# Design review of a minibinder against a Uma2 family endonuclease

The target was a Uma2 family endonuclease from Actinoplanes.

Target sequence: MSDQPLDLSRTWTEAEYLALGELDIRTELVDGKILVSPSPSFAHQNISRYLANALEPAAWTVGLVVAEAVDVRIGEGTIVCPDVIVGKFSWERGANDAADTVLVVEVTSPSNAGWDRSGKMERYAAARIPWYLLAEPGKPDLRTVSLRLLRLDGTHYRTHAFAGPDEVLTSDEPFPINIHARKLIRPSA

Starting binder sequence: HDARDARFLRQLRQLIRVARRIERKSSIPPDVVLEPPAGAGGPSPRTVAARRDALVDAVRSGRSEDEAAEEVLRFSPDDDADFVLVIQPRRRR

Computed backbone of the complex, before any changes:
């Protein structure tokens, strides 16, 4: 019996998932399954916060708002929690819609389940989110970060702009972006 | 392996905590599953089943999150294979 293939056919509905409310740890619903993510590191949280701060003034110039760690419905039975989003999101608690999302930002982490990330980009593209920003901290000490801004082109994302650790990410789209990669990492005093 | 074990223990504690909370909030017992990564050569089906059984026992035990997570660690081999942590409902209301 223990050697039988796992039965993974049972799913939570979106309503059941949302009714759970706060679980005190980041979770996501993916194809009706609840995924539990590790708590983010100090470095991850700070990079995410600095990215949100860097994006917010420019986003406001085009009537968009920035939010951190809020739910976004990107498909039936799939509600994710990106590190940062930019778009027209609801003040109400609950999932925001992918159709109102202009840019999703993800900060990679050496301690996250690496397989989450392999499917998220494809899912954001399927949800037709037009822009994706990937922040990748440098190994081994996470003292650098590179930035890759990707634009949805057909069914896949393509790199639109890139900044290495000592460079500035510059783009006129989706709004004026100017992010100094070095400023996302601050030395401890 | 101490730094890797510490990270894995934190993940297991988080898993156990969330699974227990889901059961309390929903009154639906969760099935907690470690799903192997797609497309990768993973551990044997027997290894996967043993980890699942240990995890189910840990979630349902009266042990603290720390004690339960340490029990599951004993069934986790030294490999660094990532698993997607999946929680599905055991039955619907």

All structures were modeled, and the effects on binding were computed from them without experimental testing.

## 1. Q88V

Q88V, in the binder's second strand, was predicted to strengthen binding. Q88 had rested against target R10 and K33, whereas V88 kept K33 and exchanged R10 for L8. Binder D31 also lost its salt bridge to target R10 and settled against target L6. Valine favors strands and offers a nonpolar surface to a neighboring leucine, which may have outweighed the lost charge pair. The variant became the parent sequence.

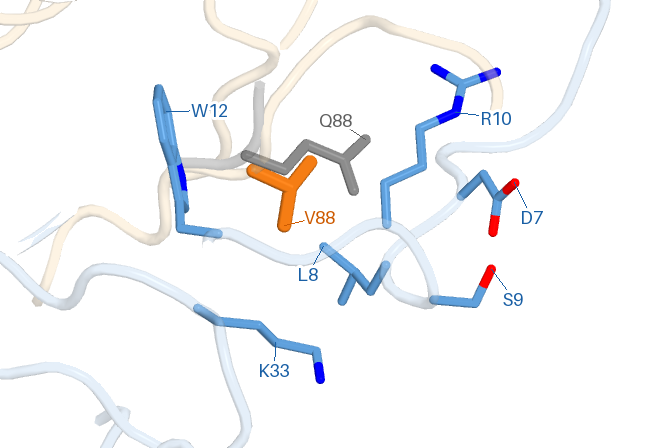
Q88V beside target L8, R10 and K33, with the old side chain gray, the new one orange and target residues blue. The close-ups each come from a single predicted structure, whose polar contacts are dashed; only those that persist from model to model count as bonds in the text.

## 2. I28V, E35R and V86I

With I28V in a loop, E35R in the first strand and V86I in the second, predicted affinity fell sharply. Binder I28 had leaned on target W12, which the shorter valine hardly reached. Position 35 had no lasting target contact before or after, and I86 lay against target K33 as valine had. Poorer coverage of the tryptophan was a plausible cause, but this variant could not separate the mutations. None was kept.

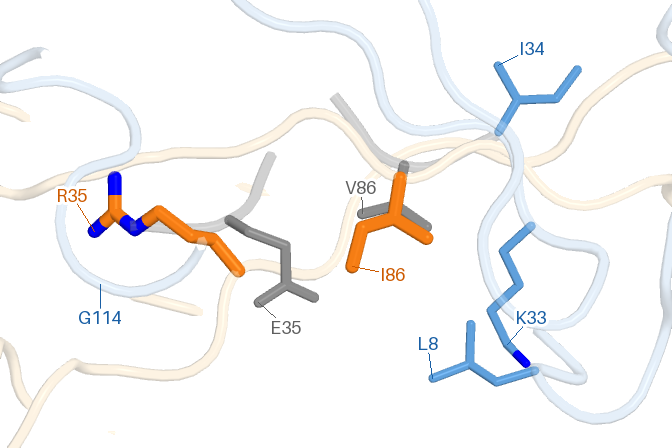
V86I and E35R, with target L8, K33, I34 and G114.

## 3. V18L

The first-helix mutation V18L was predicted to be beneficial. Valine had contacted target I25, while leucine met target L23. Elsewhere, binder V33 and V56 gained contacts with target L8 and L6, respectively, and binder R60 formed a hydrogen bond to the backbone of target Q4. In exchange, binder Q11 and S26 eased away from target P38 and W12, and binder Q14 lost its hydrogen bond to target S39.

Leucine may have suited this hydrophobic patch better, though the scattered changes suggested that the binder had also shifted as a whole. V18L joined Q88V in the parent sequence.

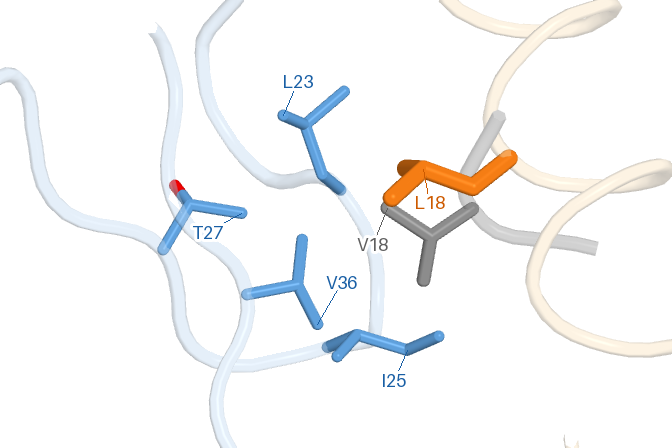
V18L among target L23, I25, T27 and V36.

## 4. Q14R

Q14R, also in the first helix, was predicted to be neutral. Glutamine had only grazed target I25, whereas arginine lay against it and hydrogen-bonded to target S39. The cost of ordering and desolvating a long, charged side chain may have offset those contacts. The parent sequence retained Q14.

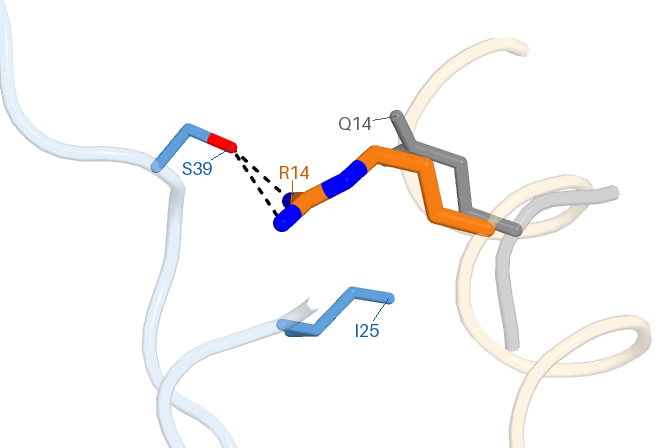
Q14R near target I25 and S39.

## 5. A38P

Introducing A38P into a binder loop was predicted to diminish binding greatly. Alanine had brushed target G114, and proline instead sat against target W115. However, binder V88 lost its contact with target L8, as did binder R90 with target S2. Proline restricts the backbone, so it may have reshaped the loop at the expense of packing elsewhere. The mutation was dropped.

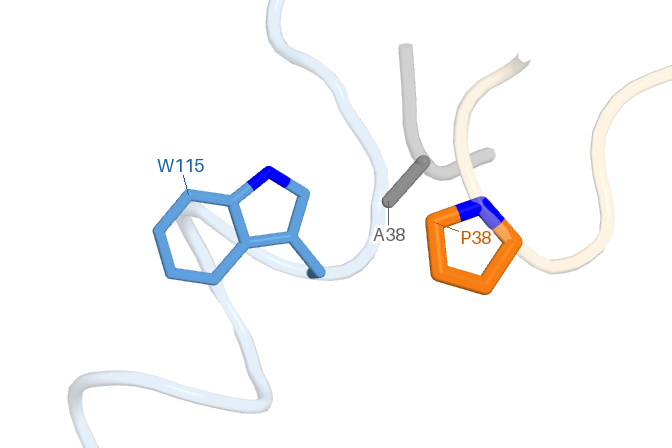
A38P beside target W115.

## 6. L18M

Predicted affinity fell steeply with L18M in the first helix. Leucine had contacted target L23, and methionine extended this to I25, T27 and V36, while binder R21 added packing against target D24. Farther away, binder V56 parted from target L6, and binder R60 lost its bond to the Q4 backbone.

Both lost contacts had appeared with V18L, suggesting that leucine supported a seating of the binder that neither valine nor the more flexible methionine did. L18 stayed.

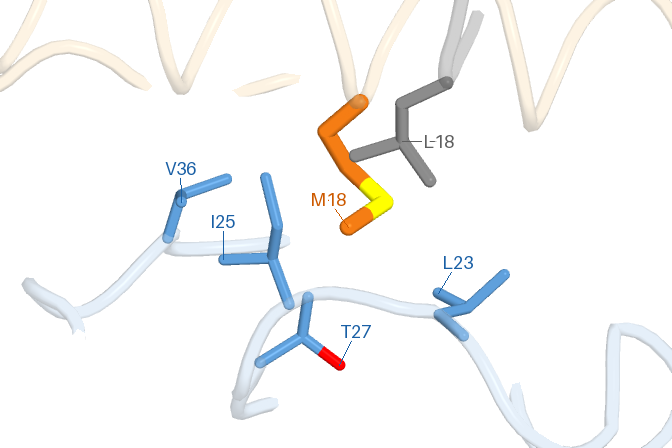
L18M surrounded by target L23, I25, T27 and V36.

## 7. V86I

On its own, the second-strand mutation V86I left predicted affinity essentially unchanged. Isoleucine preserved the contact with target K33 and added target L35, while binder R90 lost target S2. Either branched side chain appeared to suit the strand, and V86 was retained. By inference, the large loss in variant 2 arose from I28V, E35R or the combination of mutations, rather than from V86I alone.

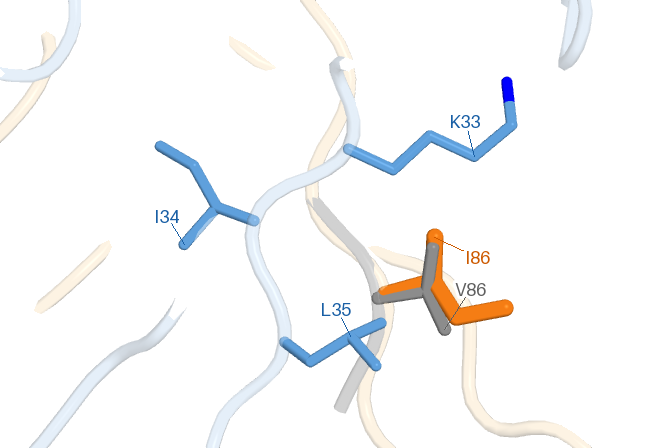
V86I alongside target K33, I34 and L35.

## 8. K25R

K25R, in the first helix, was predicted neither to strengthen nor to weaken binding appreciably. Like lysine, arginine lay along target L20 and hydrogen-bonded to the backbone of target L20 and E22. Both carry a positively charged donor on a long stem, which probably let them serve the same carbonyl groups. The parent sequence kept K25.

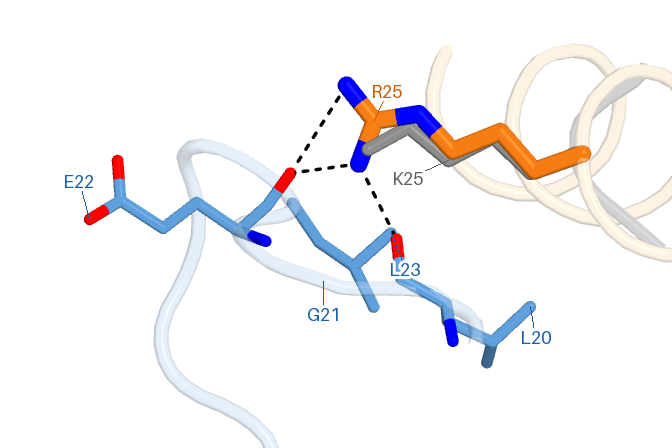
K25R next to target L20, G21, E22 and L23.

## 9. I22L

The first-helix mutation I22L was predicted to be strongly deleterious. Binder I22 had nestled among target W12, L20 and L23, but the variant could not be placed reliably on the target, leaving its contacts unknown. Since leucine has the same size as isoleucine and branches at a different carbon, the site seemed to depend on shape as well as hydrophobicity. I22 was retained.

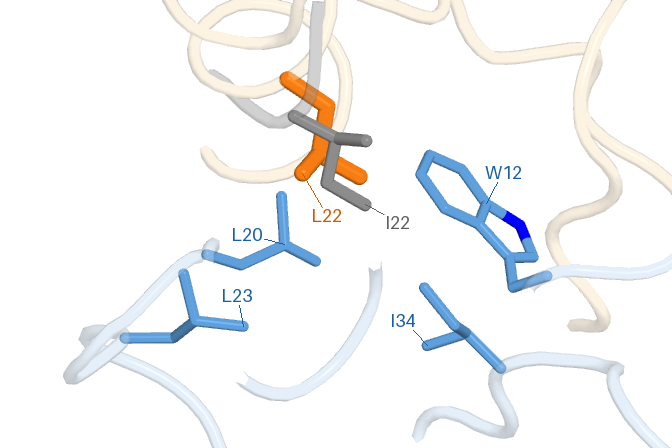
I22L with target W12, L20, L23 and I34.

## 10. L15Y, R21Q and E35L

Together, L15Y and R21Q in the first helix and E35L in the first strand were predicted to boost binding. Binder Q21 kept arginine's contact with target L23 and replaced the salt bridge to target D24 with hydrogen bonds to that residue's side chain and backbone. Binder L15 had skimmed target V36, while Y15 made no persistent target contact, nor did either residue at binder position 35. Binder D82 gained target P38, and binder R90 lost target S2.

Glutamine's amide may have matched the target loop well, but the other mutations could have acted through the binder's own fold, so none could be credited individually. All were carried into the parent sequence.

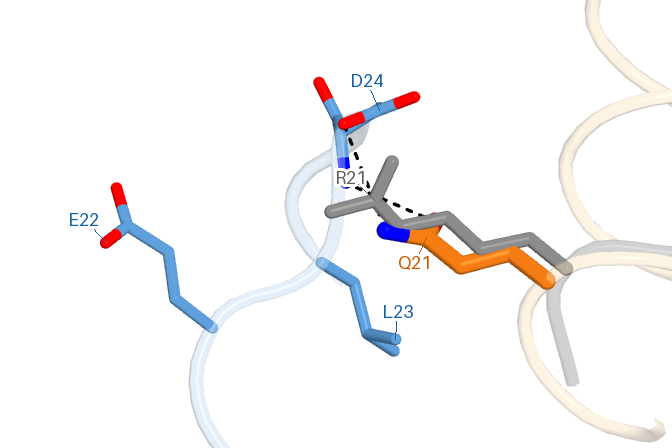
R21Q facing target E22, L23 and D24.

## 11. Q21E, I22F and D31K

Combining Q21E and I22F in the first helix with D31K in the first strand was predicted to weaken binding severely. No dependable bound arrangement emerged, so only the earlier contacts offered clues. Glutamate would have put a negative charge where Q21 bonded to the acidic target D24. Phenylalanine might have crowded target W12, L20 and L23, and lysine reversed the charge of a residue lying against target L6. Their separate effects were unresolved, and the variant was discarded.

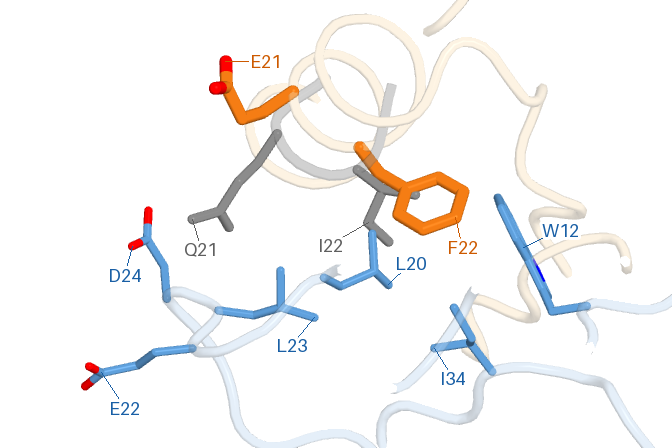
I22F and Q21E overlaid on the parent sequence's pose, near target W12, L20, L23 and D24.

## 12. Q14M, I22Y and S26E

Q14M, I22Y and S26E, all in the first helix, brought a large fall in predicted affinity. The modeled placement was too uncertain to assign new contacts. Binder Q14 had made only glancing contact with target I25, and S26 with target W12 and L20, whereas I22 had been closely packed.

A bulky tyrosine at position 22 was a reasonable suspect given the sensitivity to I22L, although a glutamate near the same nonpolar patch could also have contributed. The parent sequence was unchanged.

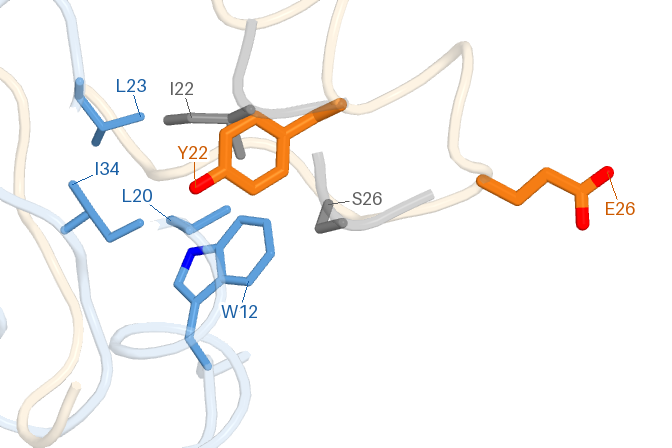
I22Y and S26E superimposed on the parent sequence's pose, with target W12, L20, L23 and I34.

## 13. Q21Y, K25Y and D82I

A variant carrying Q21Y and K25Y in the first helix and D82I in a loop was predicted to diminish binding drastically. It yielded no trustworthy model of the complex. Binder Q21 had hydrogen-bonded to target D24, and binder K25 to the backbone of target L20 and E22, a geometry that rigid tyrosine rings might not reproduce. D82I also removed a charge beside target P38 and S111. Any of these changes could have mattered, and none was adopted.

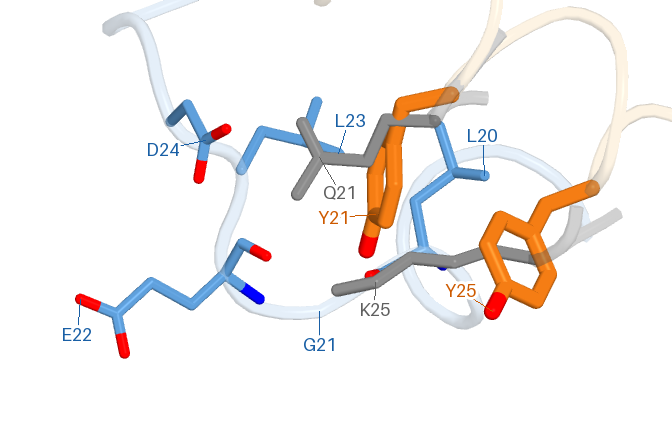
Q21Y and K25Y laid onto the parent sequence's pose, beside target L20 through D24.

## 14. V33A, R52Y and R60E

V33A in the first strand, with R52Y and R60E in the second helix, was predicted to be highly deleterious. How this variant sat on the target remained uncertain. In the parent sequence, V33 had contacted target L6 and L8, R52 had rested on L6, and R60 had bonded to the Q4 backbone.

Alanine offers less packing surface, tyrosine has a different shape from arginine, and glutamate cannot replace arginine as a hydrogen-bond donor. Jointly they may have released the target's N-terminal segment. The mutations were set aside.

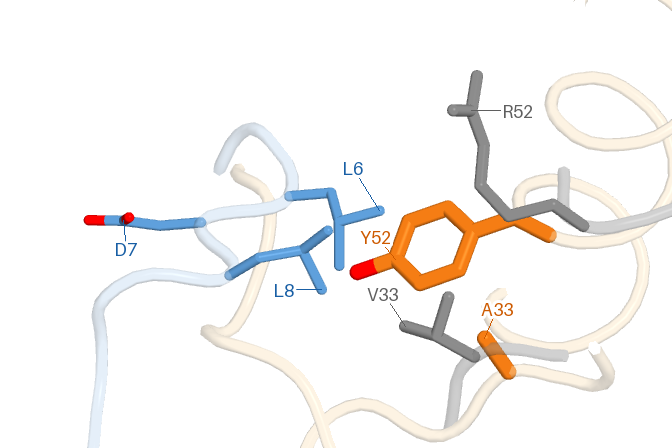
R52Y and V33A mapped onto the parent sequence's pose, near target L6, D7 and L8.

## 15. K25N

K25N, in the first helix, was predicted to weaken binding. Asparagine maintained the packing and backbone hydrogen bond with target L20 but lost the bond to the backbone of target E22. Binder R52 gained a bond to the backbone of target Q4, apparently without compensating. Because arginine had been tolerated at position 25, the loss probably reflected asparagine's shorter reach, its lack of charge, or both. K25 was kept.

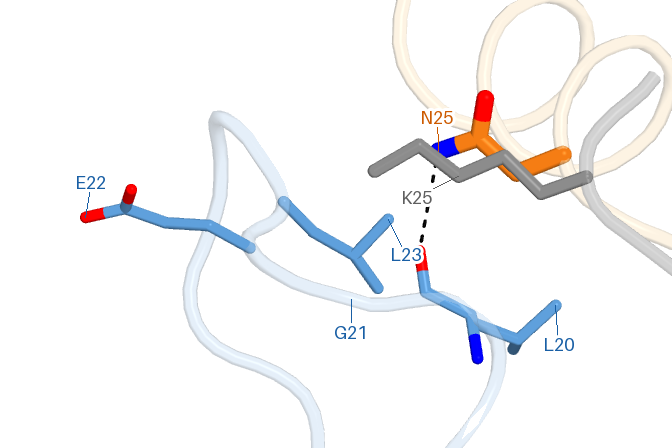
K25N beside target L20, G21, E22 and L23.

## Final design and what the predictions favored

The best design was variant 10, carrying L15Y, V18L, R21Q, E35L and Q88V. Its predicted affinity was far above that of the starting binder, and its interface was modeled with confidence.

Final binder sequence: HDARDARFLRQLRQYIRLARQIERKSSIPPDVVLLPPAGAGGPSPRTVAARRDALVDAVRSGRSEDEAAEEVLRFSPDDDADFVLVIVPRRRR

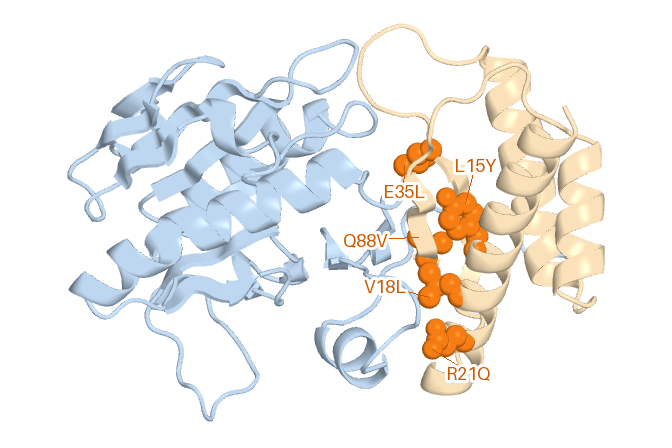
The final complex, with the target pale blue, the binder pale orange and side chains that differ from the start as orange spheres.

The predictions favored closely fitted aliphatic side chains on the target's hydrophobic patch: binder L18 against target L23, I25 and V36, binder I22 against W12, L20 and L23, and probably binder I28 against W12. At the patch's edge, they favored lysine or arginine at binder position 25 to reach the target backbone. Binder Q21, bonded to target D24, belonged to a beneficial combination.

The binder's second strand paired with the target through backbone hydrogen bonds from L85 and I87 to target V36 and I34. Along it, valine was preferred to glutamine at position 88, and valine or isoleucine served at 86. Binder P89 covered target R10 through W12, and binder R91 formed a salt bridge with target E16, though neither was varied. Binder D31, V33, R52, V56 and R60 held the target's N-terminal segment, apparently calling for packing surface near target L6 and L8 and a donor near Q4.

The predictions argued against methionine at binder position 18, leucine at 22, asparagine at 25 and proline at 38. Aromatic residues at 21, 22 and 25 and glutamate at 21, 26 and 60 were also suspect, but appeared only in combinations. Added local contacts did not reliably raise predicted affinity, and the favored designs engaged the hydrophobic patch, the strand and the N-terminal segment together.